Biochemist: Which surface of the target, the thiol-disulfide oxidoreductase ResA from Paenibacillus, does this nanobody cover?

Target sequence: MSPIIPRRSKLIWLFGGLLAAALTYTLLTTSLTKPNHMIRNGSLAPDIQVTTLEGTSIKLSDYRGKGVLLNFWGSWCGPCVNEMPKLKEAYESGIAGVEVLAVNVGESKGTILEFAQKHKLTFPILTDPAGEAAEAYRVNGLPATFVVDAEGQVKQVVPGELTSTEQIKALLNSVQPDASS

Starting nanobody: EVQLVESGGGLVQPGGSLRLSCAASGFDFEDYMMSWVRQAPGKGLEWIGRIFGYGITNYNPSLESLVTISRDNSKNTLYLQMNSLRAEDTATYYCARDNLPGSGPGSLDGMDVWGQGTTVTVSS

In silico complex, binder last:
Amino acid sequence: MSPIIPRRSKLIWLFGGLLAAALTYTLLTTSLTKPNHMIRNGSLAPDIQVTTLEGTSIKLSDYRGKGVLLNFWGSWCGPCVNEMPKLKEAYESGIAGVEVLAVNVGESKGTILEFAQKHKLTFPILTDPAGEAAEAYRVNGLPATFVVDAEGQVKQVVPGELTSTEQIKALLNSVQPDASS
Amino acid sequence: EVQLVESGGGLVQPGGSLRLSCAASGFDFEDYMMSWVRQAPGKGLEWIGRIFGYGITNYNPSLESLVTISRDNSKNTLYLQMNSLRAEDTATYYCARDNLPGSGPGSLDGMDVWGQGTTVTVSS
Repeated sequence: MSPIIPRRSKLIWLFGGLLAAALTYTLLTTSLTKPNHMIRNGSLAPDIQVTTLEGTSIKLSDYRGKGVLLNFWGSWCGPCVNEMPKLKEAYESGIAGVEVLAVNVGESKGTILEFAQKHKLTFPILTDPAGEAAEAYRVNGLPATFVVDAEGQVKQVVPGELTSTEQIKALLNSVQPDASS
Repeated sequence: EVQLVESGGGLVQPGGSLRLSCAASGFDFEDYMMSWVRQAPGKGLEWIGRIFGYGITNYNPSLESLVTISRDNSKNTLYLQMNSLRAEDTATYYCARDNLPGSGPGSLDGMDVWGQGTTVTVSS
């Protein structure tokens, strides 16, 4: 009987050991690299790709150089509905160098359009029908607001309803880029 | 070739009305916000207003009572209706495609395609 059989046995052991090491490495790296922690002040804002209500794709990284108020909402959400007139008023005040991105979570284009027309929403409306942007931001309740500076860092996280136009303007002002730049 | 062509400018008396048109070609017009911007002689650019592809509008507050923006997506055409015109409304009027959603009212940063302009003169 040739030495091939003994070498085949040692190759099986070596292959098994490499597979076990690879599986162990994968399990350890997966556990260590998939944190479940919240987005907080000072975090780099996850770069998300969302679609406008009109159908154009945008990324958050397209807004570098500007402050961004990133708002996650739904039309069925009572506190979301309550904040919309205040968000509209703050947006319409025209604070320079800042943007409002209102991301609808999980609703169809038709539902979102009907709501936007009924409430005359004059700020940009973005769609997240699969909930991927909300997941990237670890959103576990609506509304949720993330205030992102011109460098792409989260400066403030506001869970729950935005309660006044003055609050929203203060959030926008806090990320307004240097006017001398 | 992406192209915007304004028309409808001319001479009008104070208190008069004028409707400008902007013909769009070379892109899916309904997918884009569109803006009107004007430039008075010797002045900077002044944003007039914006219309989303689905028809909701924003206006410059100082002009809101004087202007109405509309669009006909089936004709790839943007409109600016101006009423109660004054001498200070004399300007070259431009339409622009706005390609950066989220730009605040009055921001010109997202406008990637501009027309050649049409001149409106308001004179007694």

Structural biologist: A patch of strands, loops and helices. CDR2 lies against target E54, L113 and T122, while CDR3 spans target Y63, K66, Y91 and E99. Numbering is sequential along each chain, and residues are the binder's unless I say target. All structures and binding outcomes here are computed, not measured.

Biochemist: Does D31E with G110Y help or hurt?

Structural biologist: It is predicted to help, and this candidate becomes the working design. E31 keeps the backbone hydrogen bond to target T56. Y110 lays a ring against target Y63 and E99, where glycine made no steady contact. L100 gains target I58 and D62, though R50 loses its hydrogen bond to target Y91. The added packing may explain the gain, but neither mutation is tested alone.

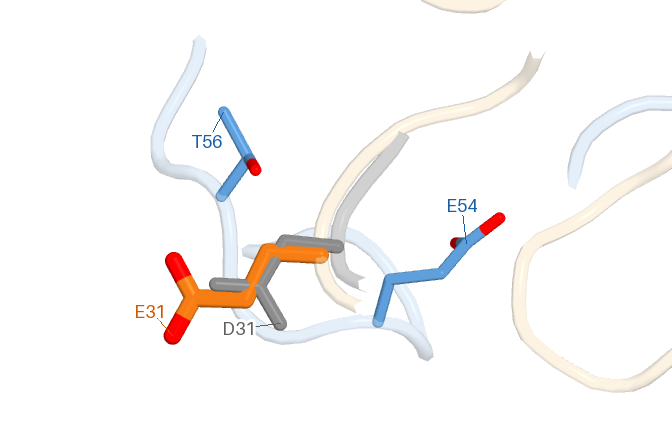
D31E beside target E54 and T56, with the old side chain gray, the new one orange and target residues blue. Dashes in these pictures mark polar contacts in a single prediction; the text counts only contacts that most of the models share.

Biochemist: Does F52S with N58A impair binding?

Structural biologist: Yes, severely, in the prediction, and no reliable pose emerges. F52 rested on target E54, T122 and P124, while N58 hydrogen-bonded to the backbone of target T122. The smaller side chains probably forfeit both supports.

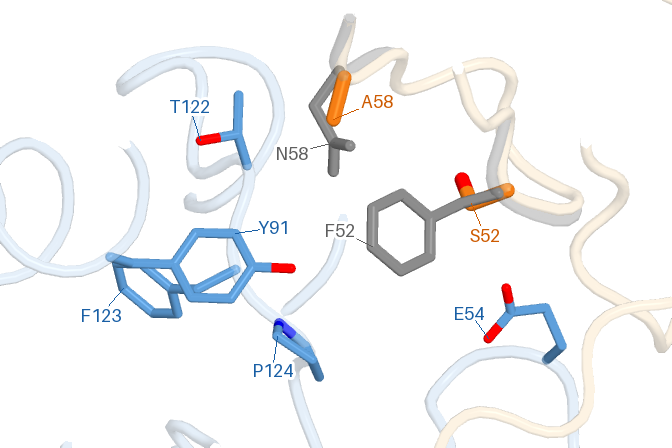
F52S and N58A laid onto the earlier pose, near target E54, T122 and P124.

Biochemist: Does F52S with G104P weaken or strengthen the grip?

Structural biologist: It greatly weakens the modelled grip. S52 only grazes target E54, and I56 loses target A116, Q117 and T122. P104 gains target G94 and G102 forms a backbone hydrogen bond with target V100, but such gains apparently cannot offset a loosened CDR2.

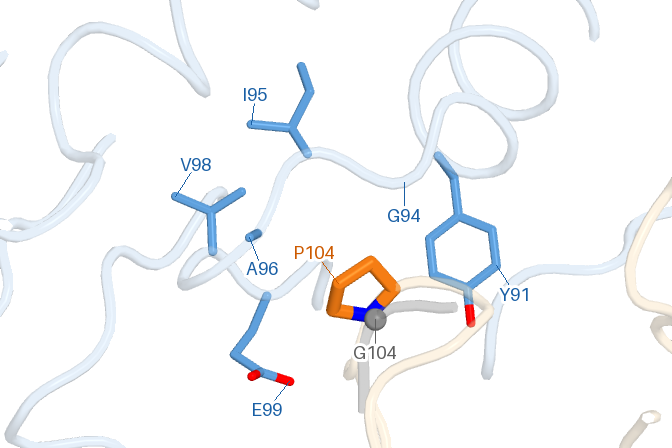
G104P near target Y91, G94 and E99.

Biochemist: What is the expected affinity change for M33Q with S103P?

Structural biologist: A large predicted decrease, without a dependable pose. M33 only brushed target E54, but the S103 backbone hydrogen-bonded to target Y91 and E99. Proline removes the amide hydrogen and restricts the backbone, which may not suit this version of the loop.

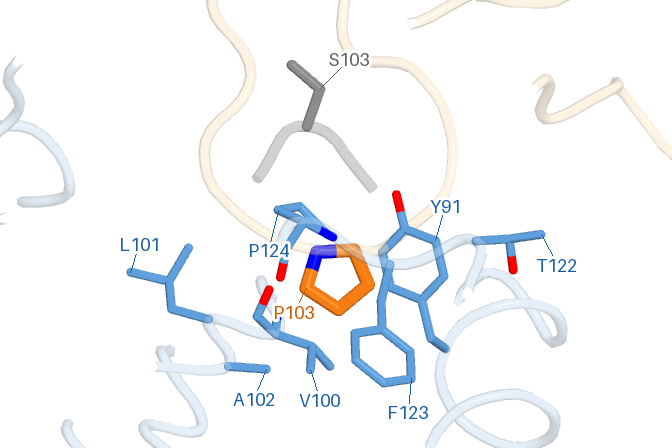
S103P laid onto the earlier pose, near target Y91, V100 and P124.

Biochemist: How do S103Y and G104Y affect the thermodynamic favourability of binding?

Structural biologist: It is computed to fall sharply. These small residues lay close to target Y91 and E99. Two aromatic rings might crowd that stretch, though the candidate's placement is too uncertain to tell.

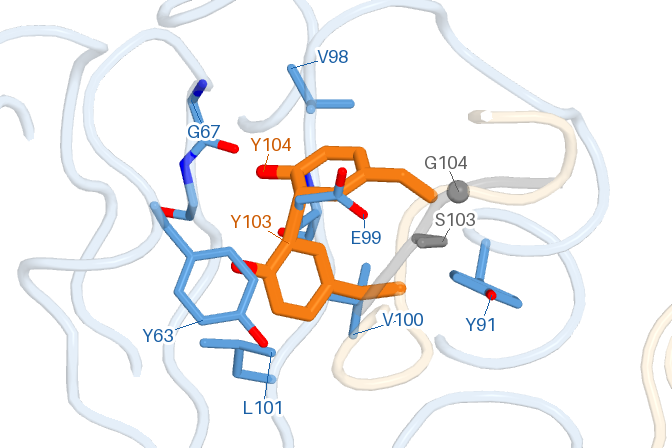
S103Y and G104Y laid onto the earlier pose, near target Y91, V98 and E99.

Biochemist: Does E31R with Y110N help or hurt?

Structural biologist: It hurts predicted binding. R31 adds a hydrogen bond to the backbone of target G55. N110 trades packing against target Y63 and E99 for a hydrogen bond to target K66, and L100 leaves target I58. The new polar contacts may not repay the lost packing.

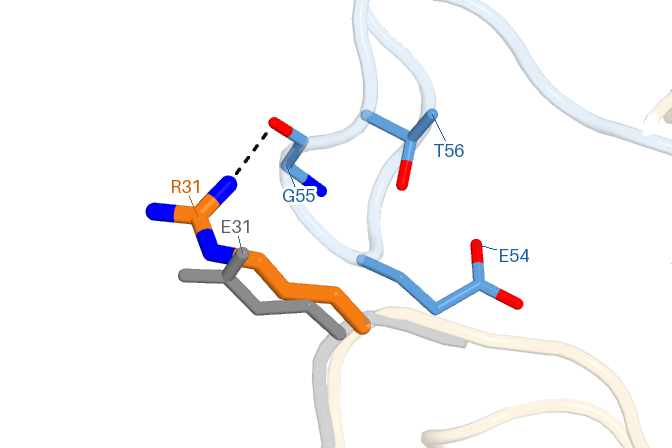
E31R near target E54, G55 and T56.

Biochemist: Does G104M with D109R impair binding?

Structural biologist: Yes, predicted binding suffers badly, and the pose is unresolved. D109 formed a salt bridge with target K66, so arginine would put like charges together. Methionine also adds bulk where glycine skimmed target Y91, V98 and E99. Either could contribute.

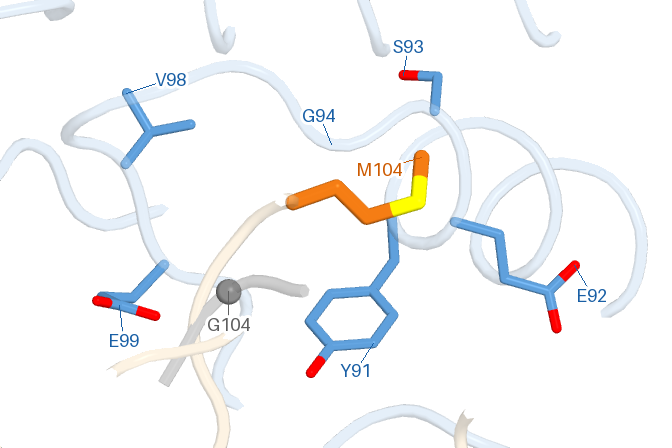
G104M laid onto the earlier pose, near target Y91, V98 and E99.

Biochemist: Does E31N with G102R loosen or tighten the grip?

Structural biologist: It loosens the computed grip. N31 retains the bond to target T56, and the R102 backbone bonds to target Y91. However, S103 and P105 lose their contacts with that tyrosine, and N58 loses its hydrogen bond to target T122. Accommodating arginine may disturb its neighbours.

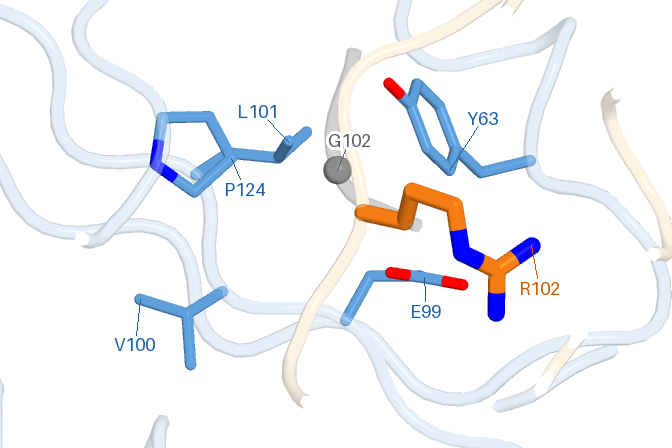
G102R near target Y63, E99 and P124.

Biochemist: What should P101L with P105S do to affinity?

Structural biologist: A steep decrease is expected, with no trustworthy pose. P101 nestled against target T52, I58 and P124, its backbone bonding to target Y63, while P105 met target Y91 and E92. These prolines probably supply both packing surface and loop shape.

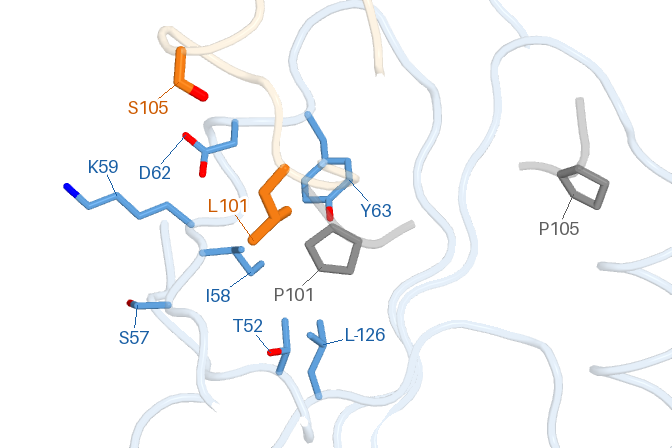
P101L and P105S laid onto the earlier pose, with target T52, I58 and Y63.

Biochemist: How does binding favourability respond to M33S with Y110N?

Structural biologist: It is predicted to stay about the same, so the working design stands. S33 hydrogen-bonds to target E54 through backbone and side chain, where methionine hardly made contact. N110 again exchanges ring packing for a bond to target K66. A gain at one position may cancel a loss at the other.

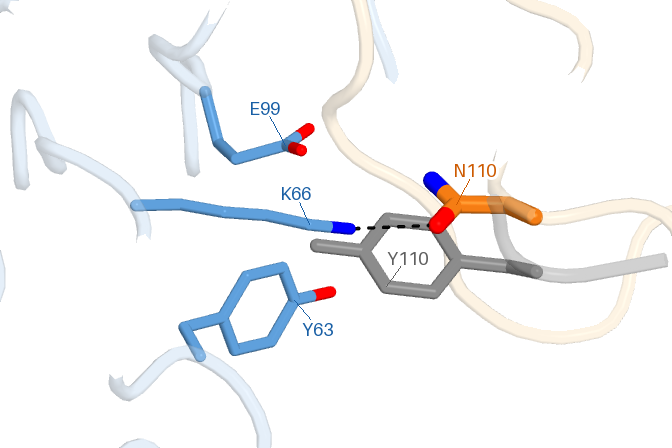
Y110N near target Y63, K66 and E99.

Biochemist: Does M33Q with G104P help or hurt?

Structural biologist: It helps in the prediction, and both mutations enter the working design. Q33 only brushes target E54 and P124. P104 settles against target G94, G102 gains a backbone bond with target V100, and R50 regains target Y91. Proline may steady a useful loop shape. Each mutation appeared earlier in a much poorer candidate, so their partners seem to matter.

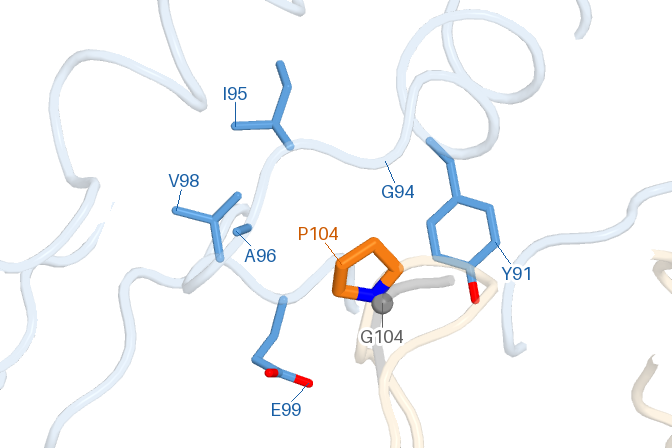
G104P beside target Y91, G94 and V98.

Biochemist: Does F52S with S103P impair binding?

Structural biologist: Yes, modelled binding is far poorer, with no settled pose. Serine removes the ring that covered target E54, T122, F123 and P124, while proline removes the hydroxyl that bonded to target E99. Every candidate with F52S so far fares badly, which casts suspicion on losing the ring.

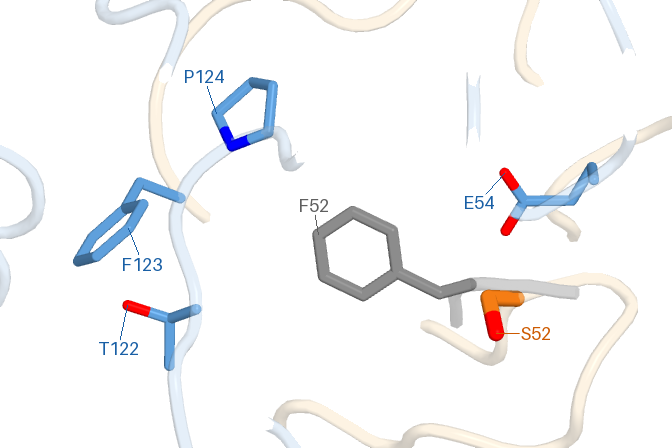
F52S near target E54, T122, F123 and P124.

Biochemist: Does N99Y with S103P weaken or strengthen the grip?

Structural biologist: It strengthens the predicted grip, and the working design takes both. Position 99 makes no steady target contact before or after. P103 keeps the backbone bond to target Y91 but gives up those to target E99, which now hydrogen-bonds to Y110. The bonds from R50 to target Y91 and G102 to target V100 disappear, so contacts do not readily explain the gain. Perhaps P103 suits the loop when P104 and F52 are present, or Y99 helps indirectly.

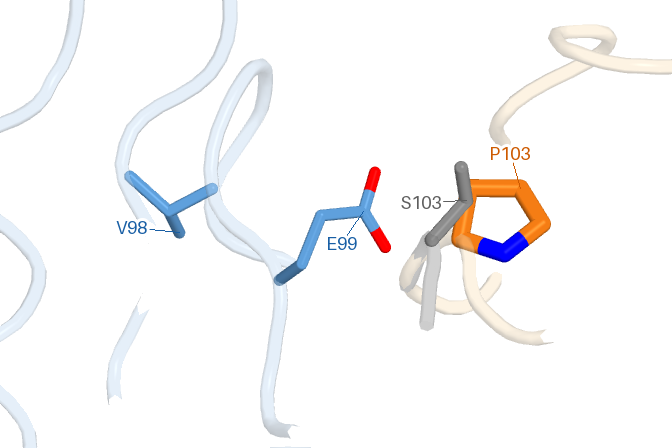
S103P near target V98 and E99.

Biochemist: What affinity change is expected for T57P with L100F?

Structural biologist: A large computed decrease. Position 57 still only grazes target T122, but neighbouring I56 loses that residue. F100 keeps target D62 and Y63 while losing target I58, and Y110 loses its packing. Proline may distort CDR2, or the larger ring may displace Y110.

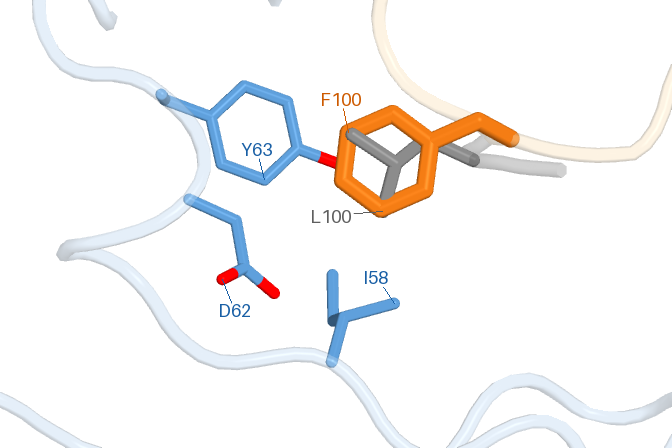
L100F near target I58, D62 and Y63.

Biochemist: Does L100V with D109Y make binding more or less favourable?

Structural biologist: Much less, by prediction, and the pose is uncertain. Valine may be too short to cover target I58, D62 and Y63 as leucine did. Tyrosine removes a negative charge near target E99, but also sacrifices the salt bridge to target K66.

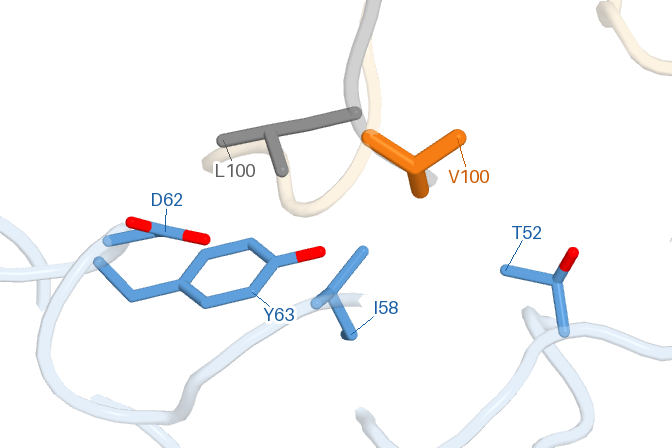
L100V laid onto the earlier pose, near target I58, D62 and Y63.

Biochemist: Does G53A with G102Y help or hurt?

Structural biologist: It is predicted to hurt greatly, leaving no credible pose. The G53 backbone bonded to target E54, and G102 skimmed target Y63, Y91, E99 and P124. Either site may need glycine's small size or backbone freedom.

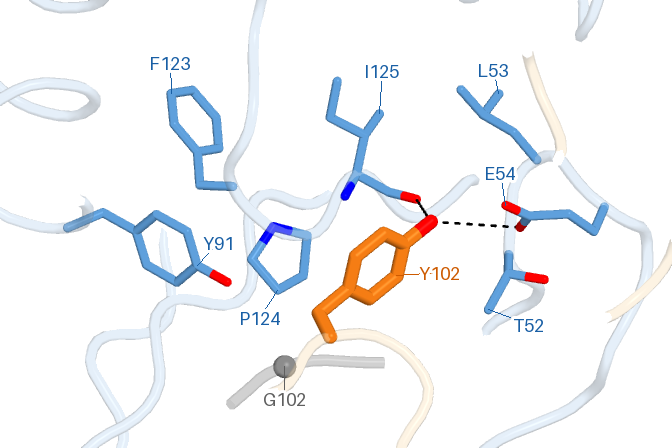
G102Y near target E54, Y91 and P124.

Biochemist: Does G102A with D109A impair binding?

Structural biologist: Yes, heavily, as modelled. A102 gains packing against target P124, but A109 cannot form the salt bridge to target K66, and P104 shifts from target G94 to target E99. The lost charge pair is a plausible cause, although the extra methyl at 102 may also move the loop.

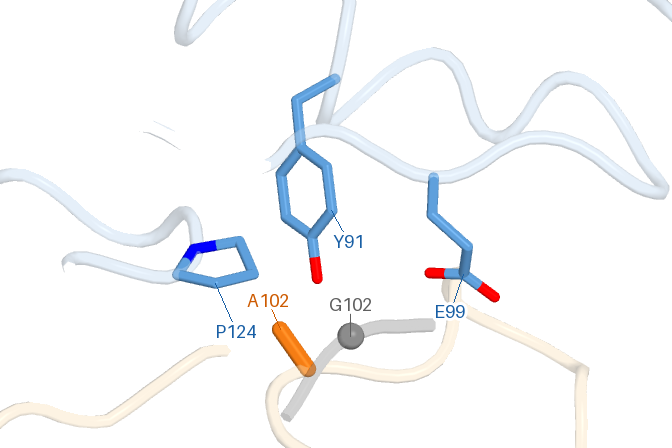
G102A near target Y91, E99 and P124.

Biochemist: Does F52R with P101M weaken or strengthen the grip?

Structural biologist: It drastically weakens the predicted grip, and the candidate cannot be placed reliably. Both original rings leaned on target P124, with F52 also covering target T122 and P101 target I58. Long, flexible side chains probably reproduce that compact fit poorly.

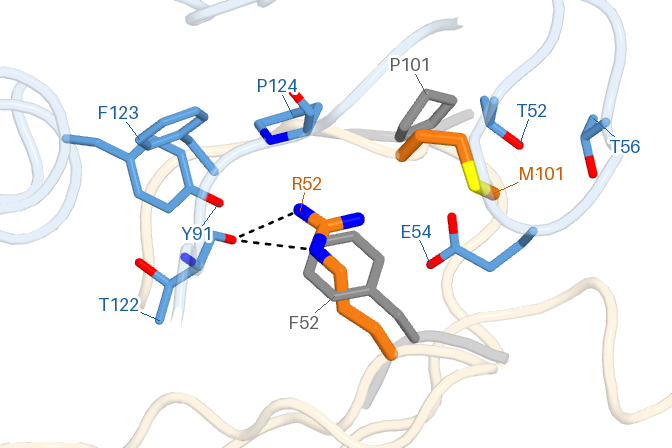
P101M and F52R near target T52, E54, T122 and P124.

Biochemist: Which design comes out best overall?

Structural biologist: The one carrying D31E, M33Q, N99Y, S103P, G104P and G110Y. It is predicted to bind far better than the starting nanobody, with a confidently modelled interface.

Final sequence: EVQLVESGGGLVQPGGSLRLSCAASGFDFEEYQMSWVRQAPGKGLEWIGRIFGYGITNYNPSLESLVTISRDNSKNTLYLQMNSLRAEDTATYYCARDYLPGPPPGSLDYMDVWGQGTTVTVSS

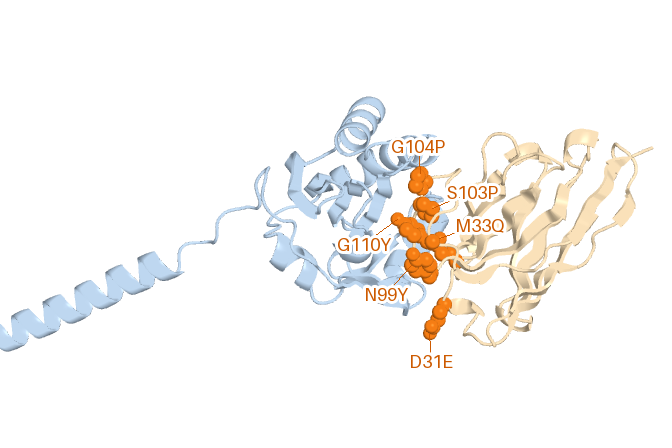
The whole final complex, with the target pale blue, the binder pale orange and side chains that differ from the start as orange spheres.

Biochemist: So what does this target want from a binder?

Structural biologist: The predictions favour compact packing around target P124, supplied by aromatic F52 and the P101 ring. CDR2 extends that surface with Y54 and I56, flanked by hydrogen bonds from G53 and N58. In CDR3, they favour leucine at 100 against target I58, D62 and Y63, an acid at 109 facing target K66, and tyrosine at 110 against target Y63 and E99, although asparagine there holds level when paired with S33. They also favour glycine at 102 followed by prolines at 103 to 105 near target Y91 and G94, with P103 appearing in an improvement only alongside P104 and Y99.

They disfavour candidates that replace F52, L100 or P101, remove the charge at 109, enlarge G102, or put long or aromatic side chains at 103 and 104. Because the mutations come in pairs, each of these preferences remains an inference.